# Designing a nanobody against the Reyvirus head-to-tail stopper

Target, the Reyvirus head-to-tail stopper (possibly one domain of it): MADGFAFPYMVQTYSTVLDSWYDGSTWQDIRDASVALRDTARRTAANTEKRIVYRVPGSTEYGRDSRESLHIVWQGKRVPDWLGQSVASN

Starting nanobody, numbered sequentially along the chain: QVQLQESGGGLVQPGGSLRLSCAASGDTSGILFIGWYRQSPGKQRELVATINFQGIIDHVYSVKGRFTISRENAKNAWYLQMNSLKPEDTGVYYCHALARYGGISWGQGTQVTVSS

Folding the sequences together gives this model.
């Protein structure tokens, strides 16, 4: 199952001024997307909604204007420390 | 790697209901979202509904109000309740999961046939 975008994870931020989500950087895995999300959070207002979405080919929708073409991986205002980290204990 | 197993498909009359189940096994602690796709004959797979680990749900327009994605108390099982079924809902339904480090995993699919 190798079908898909090379960089399927995308960071987005919500602009209250334009009432829309802005596309940010794209990434191969959740760890790198989460680092980018935290960097974004440090550069935006504390209450800015932000999210990581996963872009899936084969959907009939692809773009910023439709939520149904993007799969929400995480959304919120405060990025948890554990997001993007995985500790395999066994 | 997450392994997924669907069940609950079948033949049903228009207006009827079915409940599909998706059981996940393997490394399930890293699941970021679970979703259902369907594939009708001669068409590409299409997204039906998703739920992420925060509980955020999305549906495609054609099933909004008729299908409900949900999660059992145990974290390893997800459901698609399908009500008011129509012939255009006929197809093979696939559960899929995005894992933190494993990418997308797919089940084998379960057939849903809506026919009088």
């Amino acid at each position: 199952m190798a079908d898909g975008f090379a960089f399927p994870y995308m960071v987005q931020t919500y602009s209250t001024v334009l009432d829309s989500w802005y596309d940010g950087s794209t990434w191969q895995d959740i760890r790198d997307a989460s680092v980018a999300l935290r960097d974004t959070a440090r550069r935006t207002a504390a209450n800015t909604e932000k999210r990581i979405v996963y872009r899936v080919p084969g959907s009939t929708e692809y773009g910023r204007d439709s939520r149904e073409s993007l799969h929400i991986v995480w959304q919120g205002k405060r990025v948890p420390d554990w997001l993007g980290q995985s500790v395999a204990s066994n | 790697q997450v392994q997924l197993q669907e069940s609950g498909g079948g033949l049903v009359q228009p207006g009827g209901s079915l409940r599909l189940s998706c059981a996940a096994s393997g490394d399930t602690s890293g699941i970021l979202f679970i979703g259902w796709y369907r594939q009708s004959p001669g068409k590409q797979r299409e997204l039906v509904a998703t739920i992420n680990f925060q509980g955020i749900i999305d549906h495609v327009y054609s099933v909004k109000g008729r299908f409900t994605i949900s999660r059992e108390n145990a974290k390893n099982a997800w459901y698609l309740q399908m009500n008011s079924l129509k012939p255009e809902d006929t197809g093979v339904y696939y559960c899929h999961a995005l894992a933190r480090y494993g990418g997308i995993s797919w089940g084998q699919g379960t057939q849903v046939t809506v026919s009088s």

Nothing here is measured in a lab: the structures are predicted, and each effect is judged from the modelled interface.

## Round 1: A99R and G102N

A99R with G102N renders the binder more potent in the prediction, and the pair is carried forward. Both sit in CDR3. Arginine gives up alanine's faint contact with target Y9, while asparagine just reaches target Y9 and Y54. Neither explains much, so the gain may be indirect: binder Y101 now packs against target I30, and binder I104 against target V56.

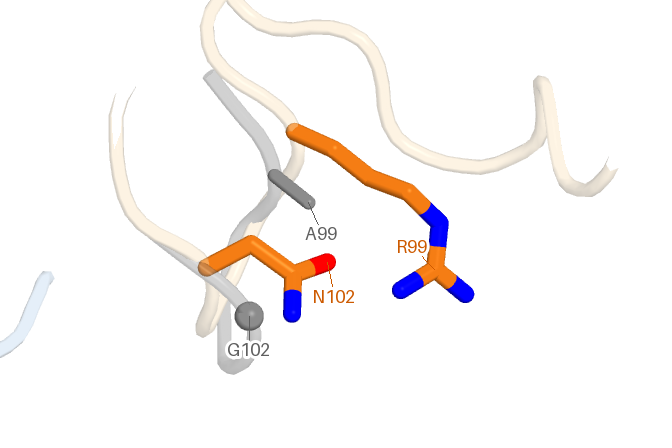
G102N and A99R, with no target residue near enough to draw; close-ups show old side chains gray, new ones orange and target residues blue. Only one of the repeated predictions is pictured each time, with dashes for its possible hydrogen bonds; some don't hold up in repeat predictions, and the text doesn't count them.

## Round 2: I56N and L98F

The I56N and L98F changes seem to hurt predicted binding badly. In the current lead, I56 in CDR2 rests on target Q75, and L98 in CDR3 on target Y9 and Y54. The variant cannot be placed reliably. Asparagine offers less nonpolar surface and phenylalanine may crowd the tyrosines, but either could be responsible.

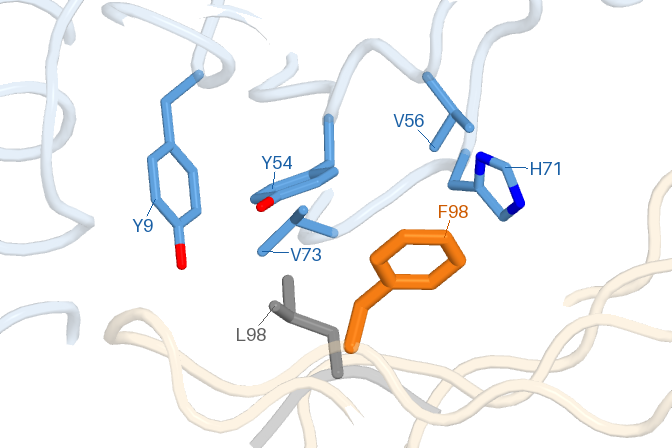
L98F laid onto the earlier design's pose, with target Y9, Y54, V56, H71 and V73.

## Round 3: I56Y and H59F

The predicted affinity of the I56Y/H59F variant comes out ahead, making it the current lead. Both substitutions are in CDR2. Tyrosine spans target I72 and Q75, where isoleucine reached only Q75, plausibly because the ring offers a broader face. F59 grazes target S69 and H71, whereas histidine had no stable contact. The binder also shifts, bringing its L32 against target I30 and W82 and its K43 into a salt bridge with target E61.

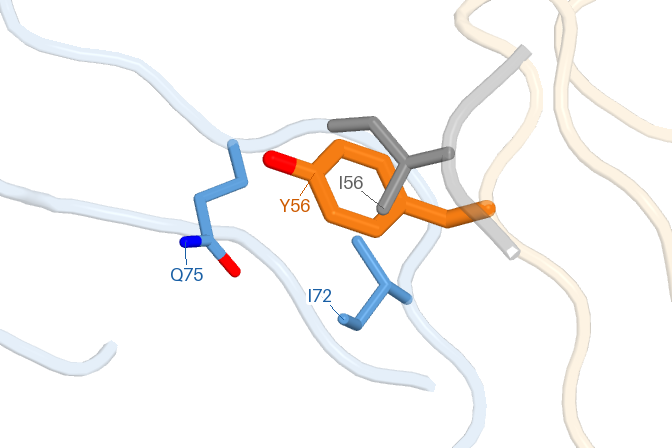
I56Y with target I72 and Q75.

## Round 4: D58E and R100A

D58E with R100A renders the binder far less potent in the model. D58, in CDR2, packs against target H71 and hydrogen-bonds to the backbone of target I72. Glutamate keeps only the packing, perhaps because its extra methylene overshoots. In CDR3, alanine retains arginine's contact with target W82 and adds a backbone hydrogen bond to target G84, so suspicion leans toward position 58.

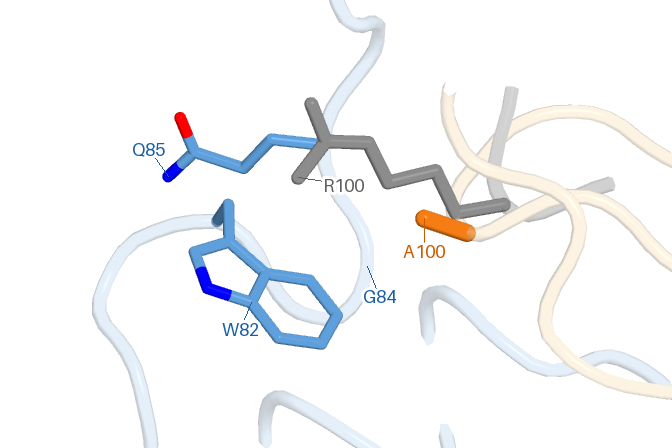
R100A with target W82, G84 and Q85.

## Round 5: Q54H and D58L

The Q54H and D58L changes appear to do serious harm to computed binding. Q54, in CDR2, normally lies against target W74 and hydrogen-bonds to the backbone of target Q75. No dependable pose emerges for the variant. Histidine may not reproduce the amide's reach, and leucine's side chain cannot replace aspartate's hydrogen bond.

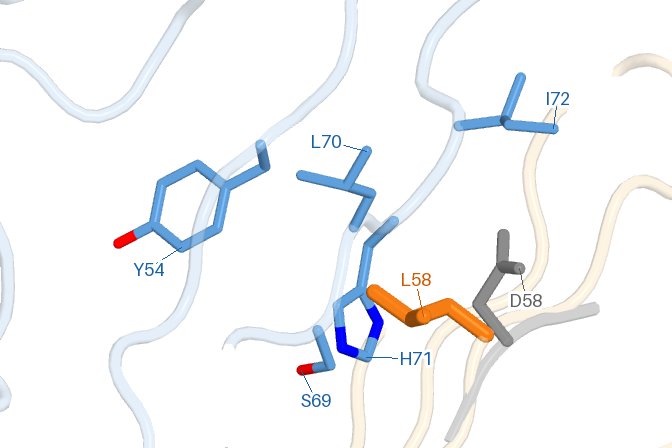
D58L laid onto the earlier design's pose, with target Y54, S69, L70, H71 and I72.

## Round 6: L32I and Q54N

Against the current lead, the modelled affinity of L32I/Q54N falls far behind. L32, in CDR1, sits among target I30, V73 and W82, and isoleucine moves its branch closer to the backbone. Asparagine shortens the amide that reaches target Q75. The variant's placement is uncertain, but the result suggests that at least one of these sites is sensitive to exact shape.

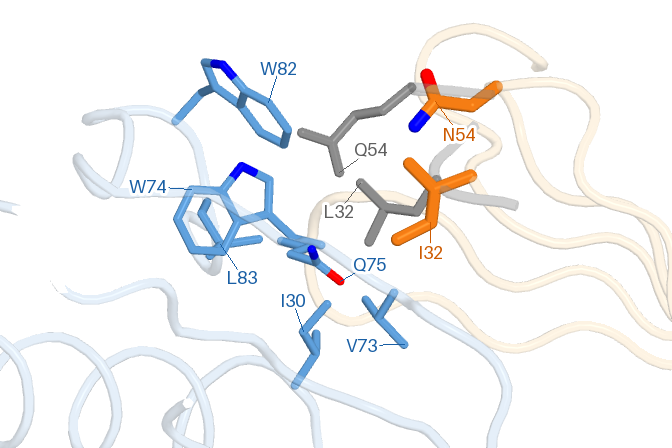
L32I and Q54N with target I30, V73, W74, Q75, W82 and L83.

## Round 7: Y56I and Y101S

Y56I with Y101S leaves the binder much less potent by prediction. Isoleucine holds target I72 but loses Q75. In CDR3, tyrosine packed against target V87, while serine finds no lasting partner. The binder moves, and its L32 leaves target W82. Removing two rings plausibly costs packing, though their shares cannot be separated.

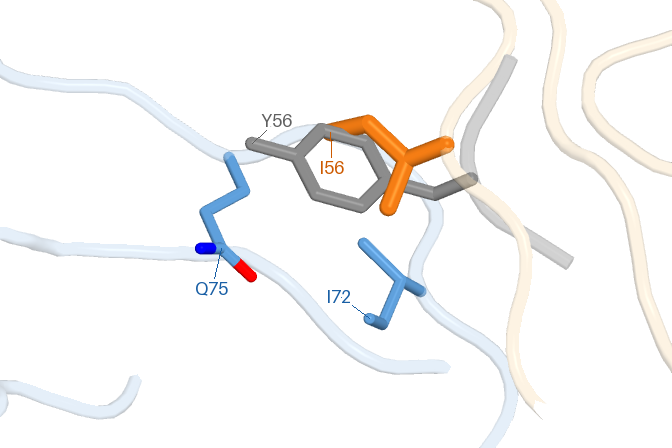
Y56I with target I72 and Q75.

## Round 8: F33N and Y56A

The F33N and Y56A changes seem to hurt predicted binding severely. F33, in CDR1, packs against target Y54 and V73, a largely nonpolar surface that probably suits asparagine poorly. Alanine is too short to be expected to bridge target I72 and Q75. The model finds no convincing arrangement for this complex.

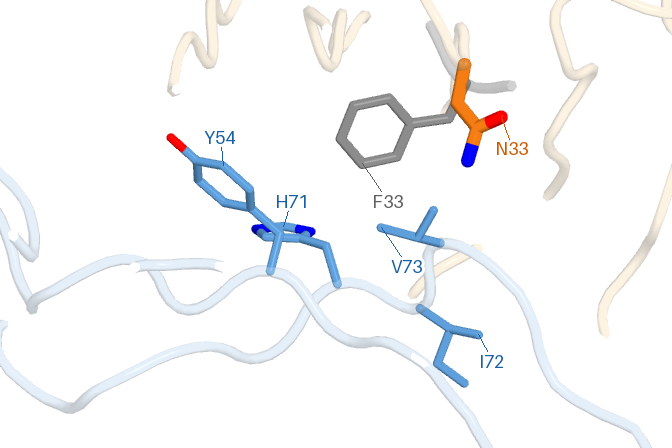
F33N with target Y54, H71, I72 and V73.

## Round 9: D58M and I104L

The computed affinity of D58M/I104L comes out far behind. I104, in CDR3, has no persistent target contact in the current lead, whereas D58 has its hydrogen bond to target I72. Without a trustworthy pose the cause is uncertain, but methionine, like leucine, is a poor partner for backbone polar groups.

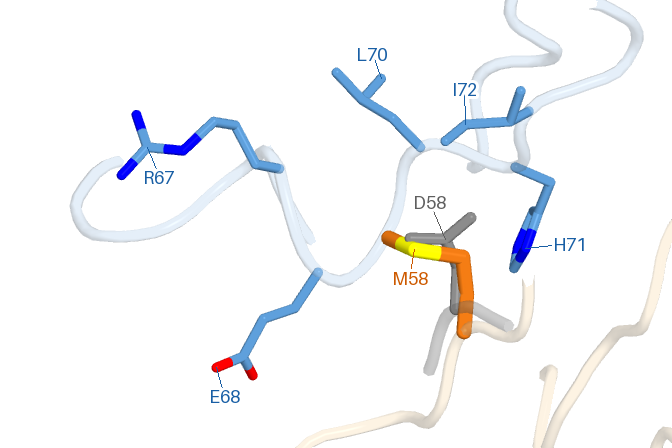
D58M with target R67, E68, L70, H71 and I72.

## Round 10: F33L and F59L

F33L with F59L is predicted to render the binder less potent. L33 contacts target H71 in place of Y54 and V73, and L59 loses phenylalanine's light touch on target S69 and H71. The pose shifts, pulling framework L47 off target Y54 and framework Y61 off target R67. The cost may lie in this reseating as much as in either side chain.

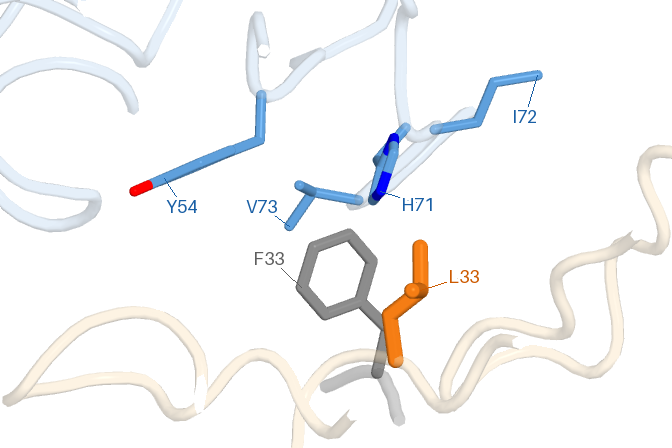
F33L with target Y54, H71, I72 and V73.

## Round 11: F33S and Y101L

The F33S and Y101L changes look very damaging to modelled binding. Serine trades packing against target Y54 and V73 for a hydrogen bond to target H71. L101 contacts target Q85 and S86 instead of V87. The binder resettles and its L32 loses target I30, suggesting that the new contacts do not repay the lost nonpolar ones.

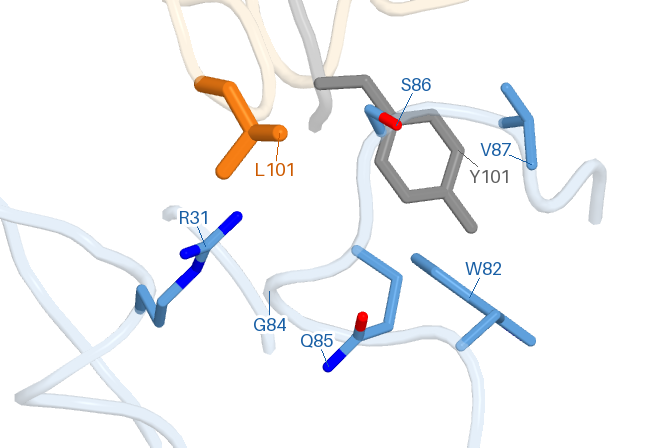
Y101L with target R31, W82, G84, Q85, S86 and V87.

## Round 12: F33I and Y56I

The predicted affinity of F33I/Y56I trails the current lead. I33 packs against target H71, I72 and V73 but lets go of Y54, and I56 again misses target Q75. As the binder shifts, its L32 loses target W82. The drop is milder than with asparagine or serine at 33, consistent with a nonpolar preference, although the accompanying substitutions differ.

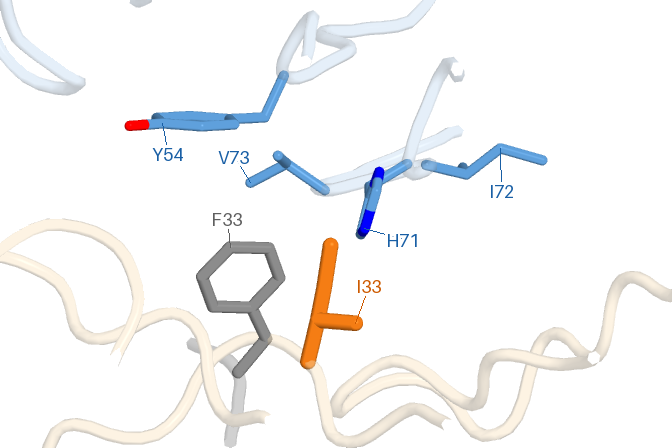
F33I with target Y54, H71, I72 and V73.

## Round 13: Y56L and R99G

Y56L with R99G renders the binder far less potent in the calculation. Leucine replaces the ring spanning target I72 and Q75. R99 only brushes target I30, but glycine could loosen CDR3. The variant has no well-defined pose, so both explanations remain conjecture.

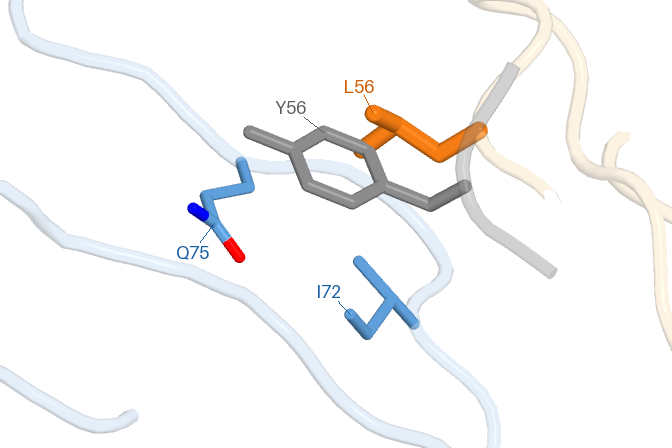
Y56L with target I72 and Q75.

## Round 14: F59M and Y101V

The F59M and Y101V changes seem to weaken predicted binding sharply. Methionine grazes target S69 and H71 just as phenylalanine did, and V101 contacts target S86 instead of V87. Elsewhere, binder Y61 loses target S69, binder L98 loses target I30, and the salt bridge to target E61 disappears. The local changes alone hardly explain so large a drop.

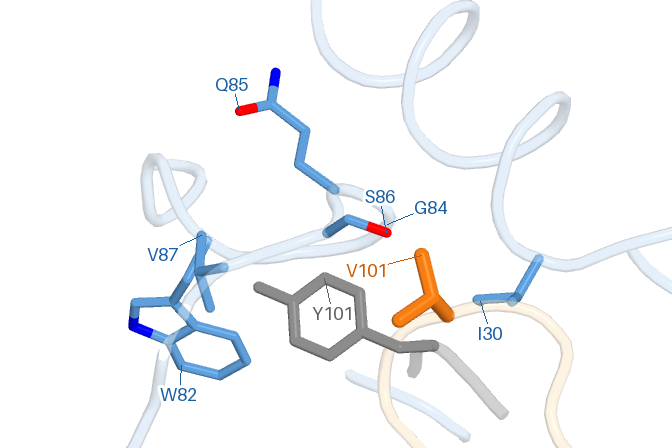
Y101V with target I30, W82, G84, Q85, S86 and V87.

## Round 15: T50V and Y101R

The modelled affinity of T50V/Y101R comes out well behind, another large loss. T50, in CDR2, both packs against and hydrogen-bonds to target H71. Valine has nearly the same shape but lacks the hydroxyl. Arginine introduces a charge where tyrosine met target V87. Either could matter, and the predicted pose is too uncertain to decide.

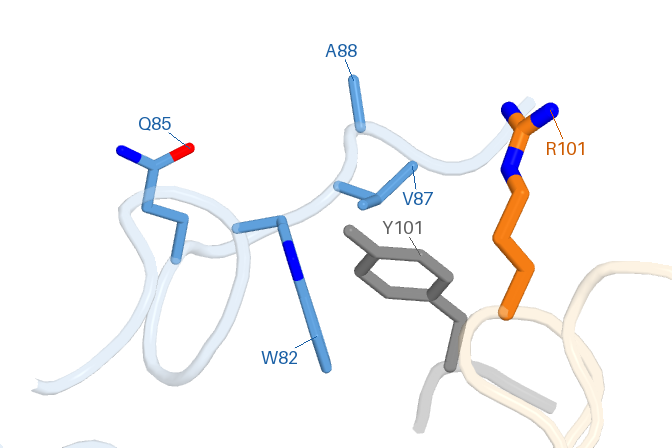
Y101R laid onto the earlier design's pose, with target W82, Q85, V87 and A88.

## Round 16: D58N and I104E

D58N with I104E renders the binder more potent in the prediction and becomes the current lead. Asparagine keeps aspartate's contacts with target H71 and I72, and adds packing and a backbone hydrogen bond at target L70. An amide of the same length can both donate and accept, which suits an exposed strand edge. E104, like isoleucine, makes no stable contact, so N58 is the likelier contributor, though it is not tested alone.

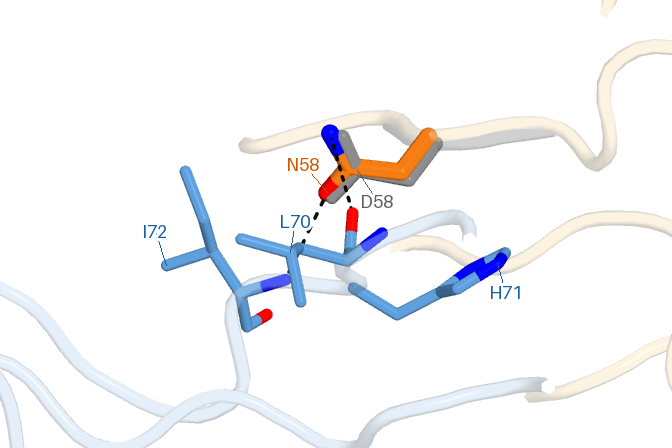
D58N with target L70, H71 and I72.

## Round 17: F53V and N58L

The F53V and N58L changes appear to hurt computed binding greatly. F53, in CDR2, packs against target W74 and W82, which the smaller valine is unlikely to cover as well. Leucine removes the amide that bonds to the backbone of target L70 and I72. The model cannot settle on a pose.

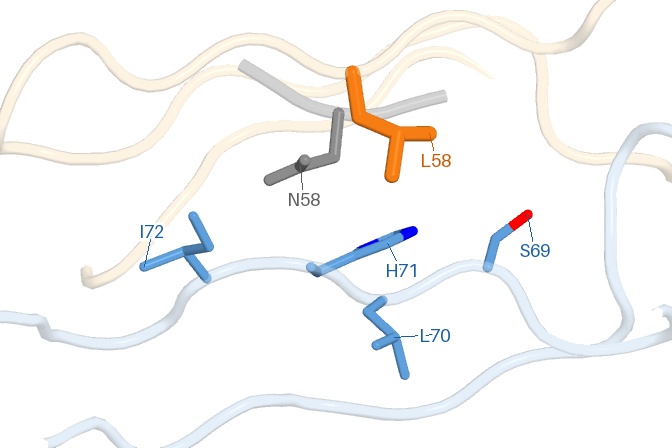
N58L laid against target S69, L70, H71 and I72.

## Round 18: F33L and Y101N

The predicted affinity of F33L/Y101N comes out ahead, and both substitutions are kept. L33 only skims target I72 and V73, where phenylalanine packed against these and against target Y54 and H71. N101 leaves target Q85 and just reaches target R31. The gain probably comes from neighbours: binder N102 now packs against and hydrogen-bonds to target D29, and binder N52 packs against target I72. F33L was part of a loss in round 10, so its value may depend on context.

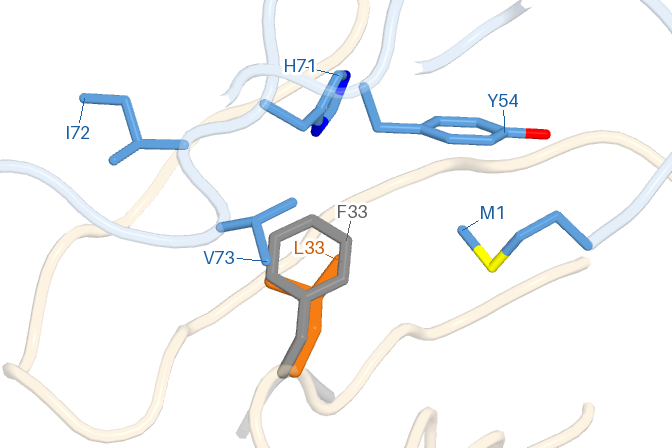
F33L with target M1, Y54, H71, I72 and V73.

## The final design

The round 18 design is the best of the run and is predicted to bind far better than the start, with a confidently modelled interface. It carries F33L, I56Y, D58N, H59F, A99R, Y101N, G102N and I104E.

Final sequence: QVQLQESGGGLVQPGGSLRLSCAASGDTSGILLIGWYRQSPGKQRELVATINFQGYINFVYSVKGRFTISRENAKNAWYLQMNSLKPEDTGVYYCHALRRNNGESWGQGTQVTVSS

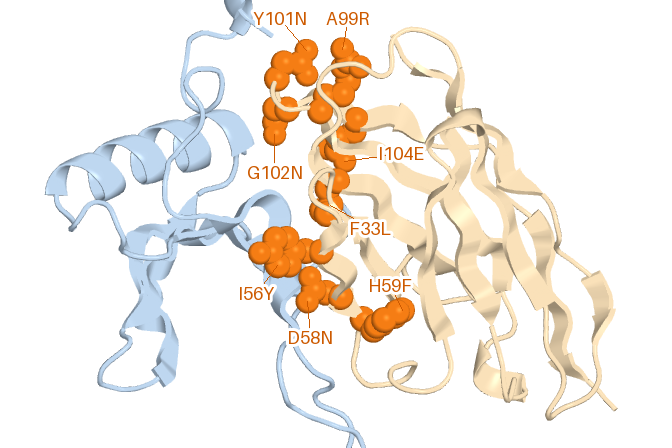
The whole final complex, target pale blue and binder pale orange, with side chains that differ from the start as orange spheres.

## What this target wants

The predictions favor a CDR2 that reads the target strand from L70 to Q75 with precisely sized polar side chains. Binder N58, N52 and Q54 hydrogen-bond to its backbone, and binder T50 to target H71. Position 58 gives the clearest lesson: asparagine and aspartate fit, while every variant with glutamate, leucine or methionine scores far worse.

They also favor nonpolar packing around those bonds: binder F53 against the target's two tryptophans, W74 and W82, binder Y56 across target I72 and Q75, and binder L32 among target I30, V73 and W82. In the framework, L47 covers target Y54, V56 and H71, and Y61 meets target D65, R67 and S69. In CDR3, L98 packs against target Y9 and I30, R100 against target W82, and N102 supplies an amide for target D29 and the backbone of I30.

The predictions argue against small polar residues at binder position 33, smaller side chains at 53 or 56, and replacing phenylalanine at 59. Even conservative swaps at 32, 50 and 54 accompany large losses. At 101, only asparagine replaces tyrosine in an improved design. Because every substitution comes with a partner, these preferences are inferences from pairs.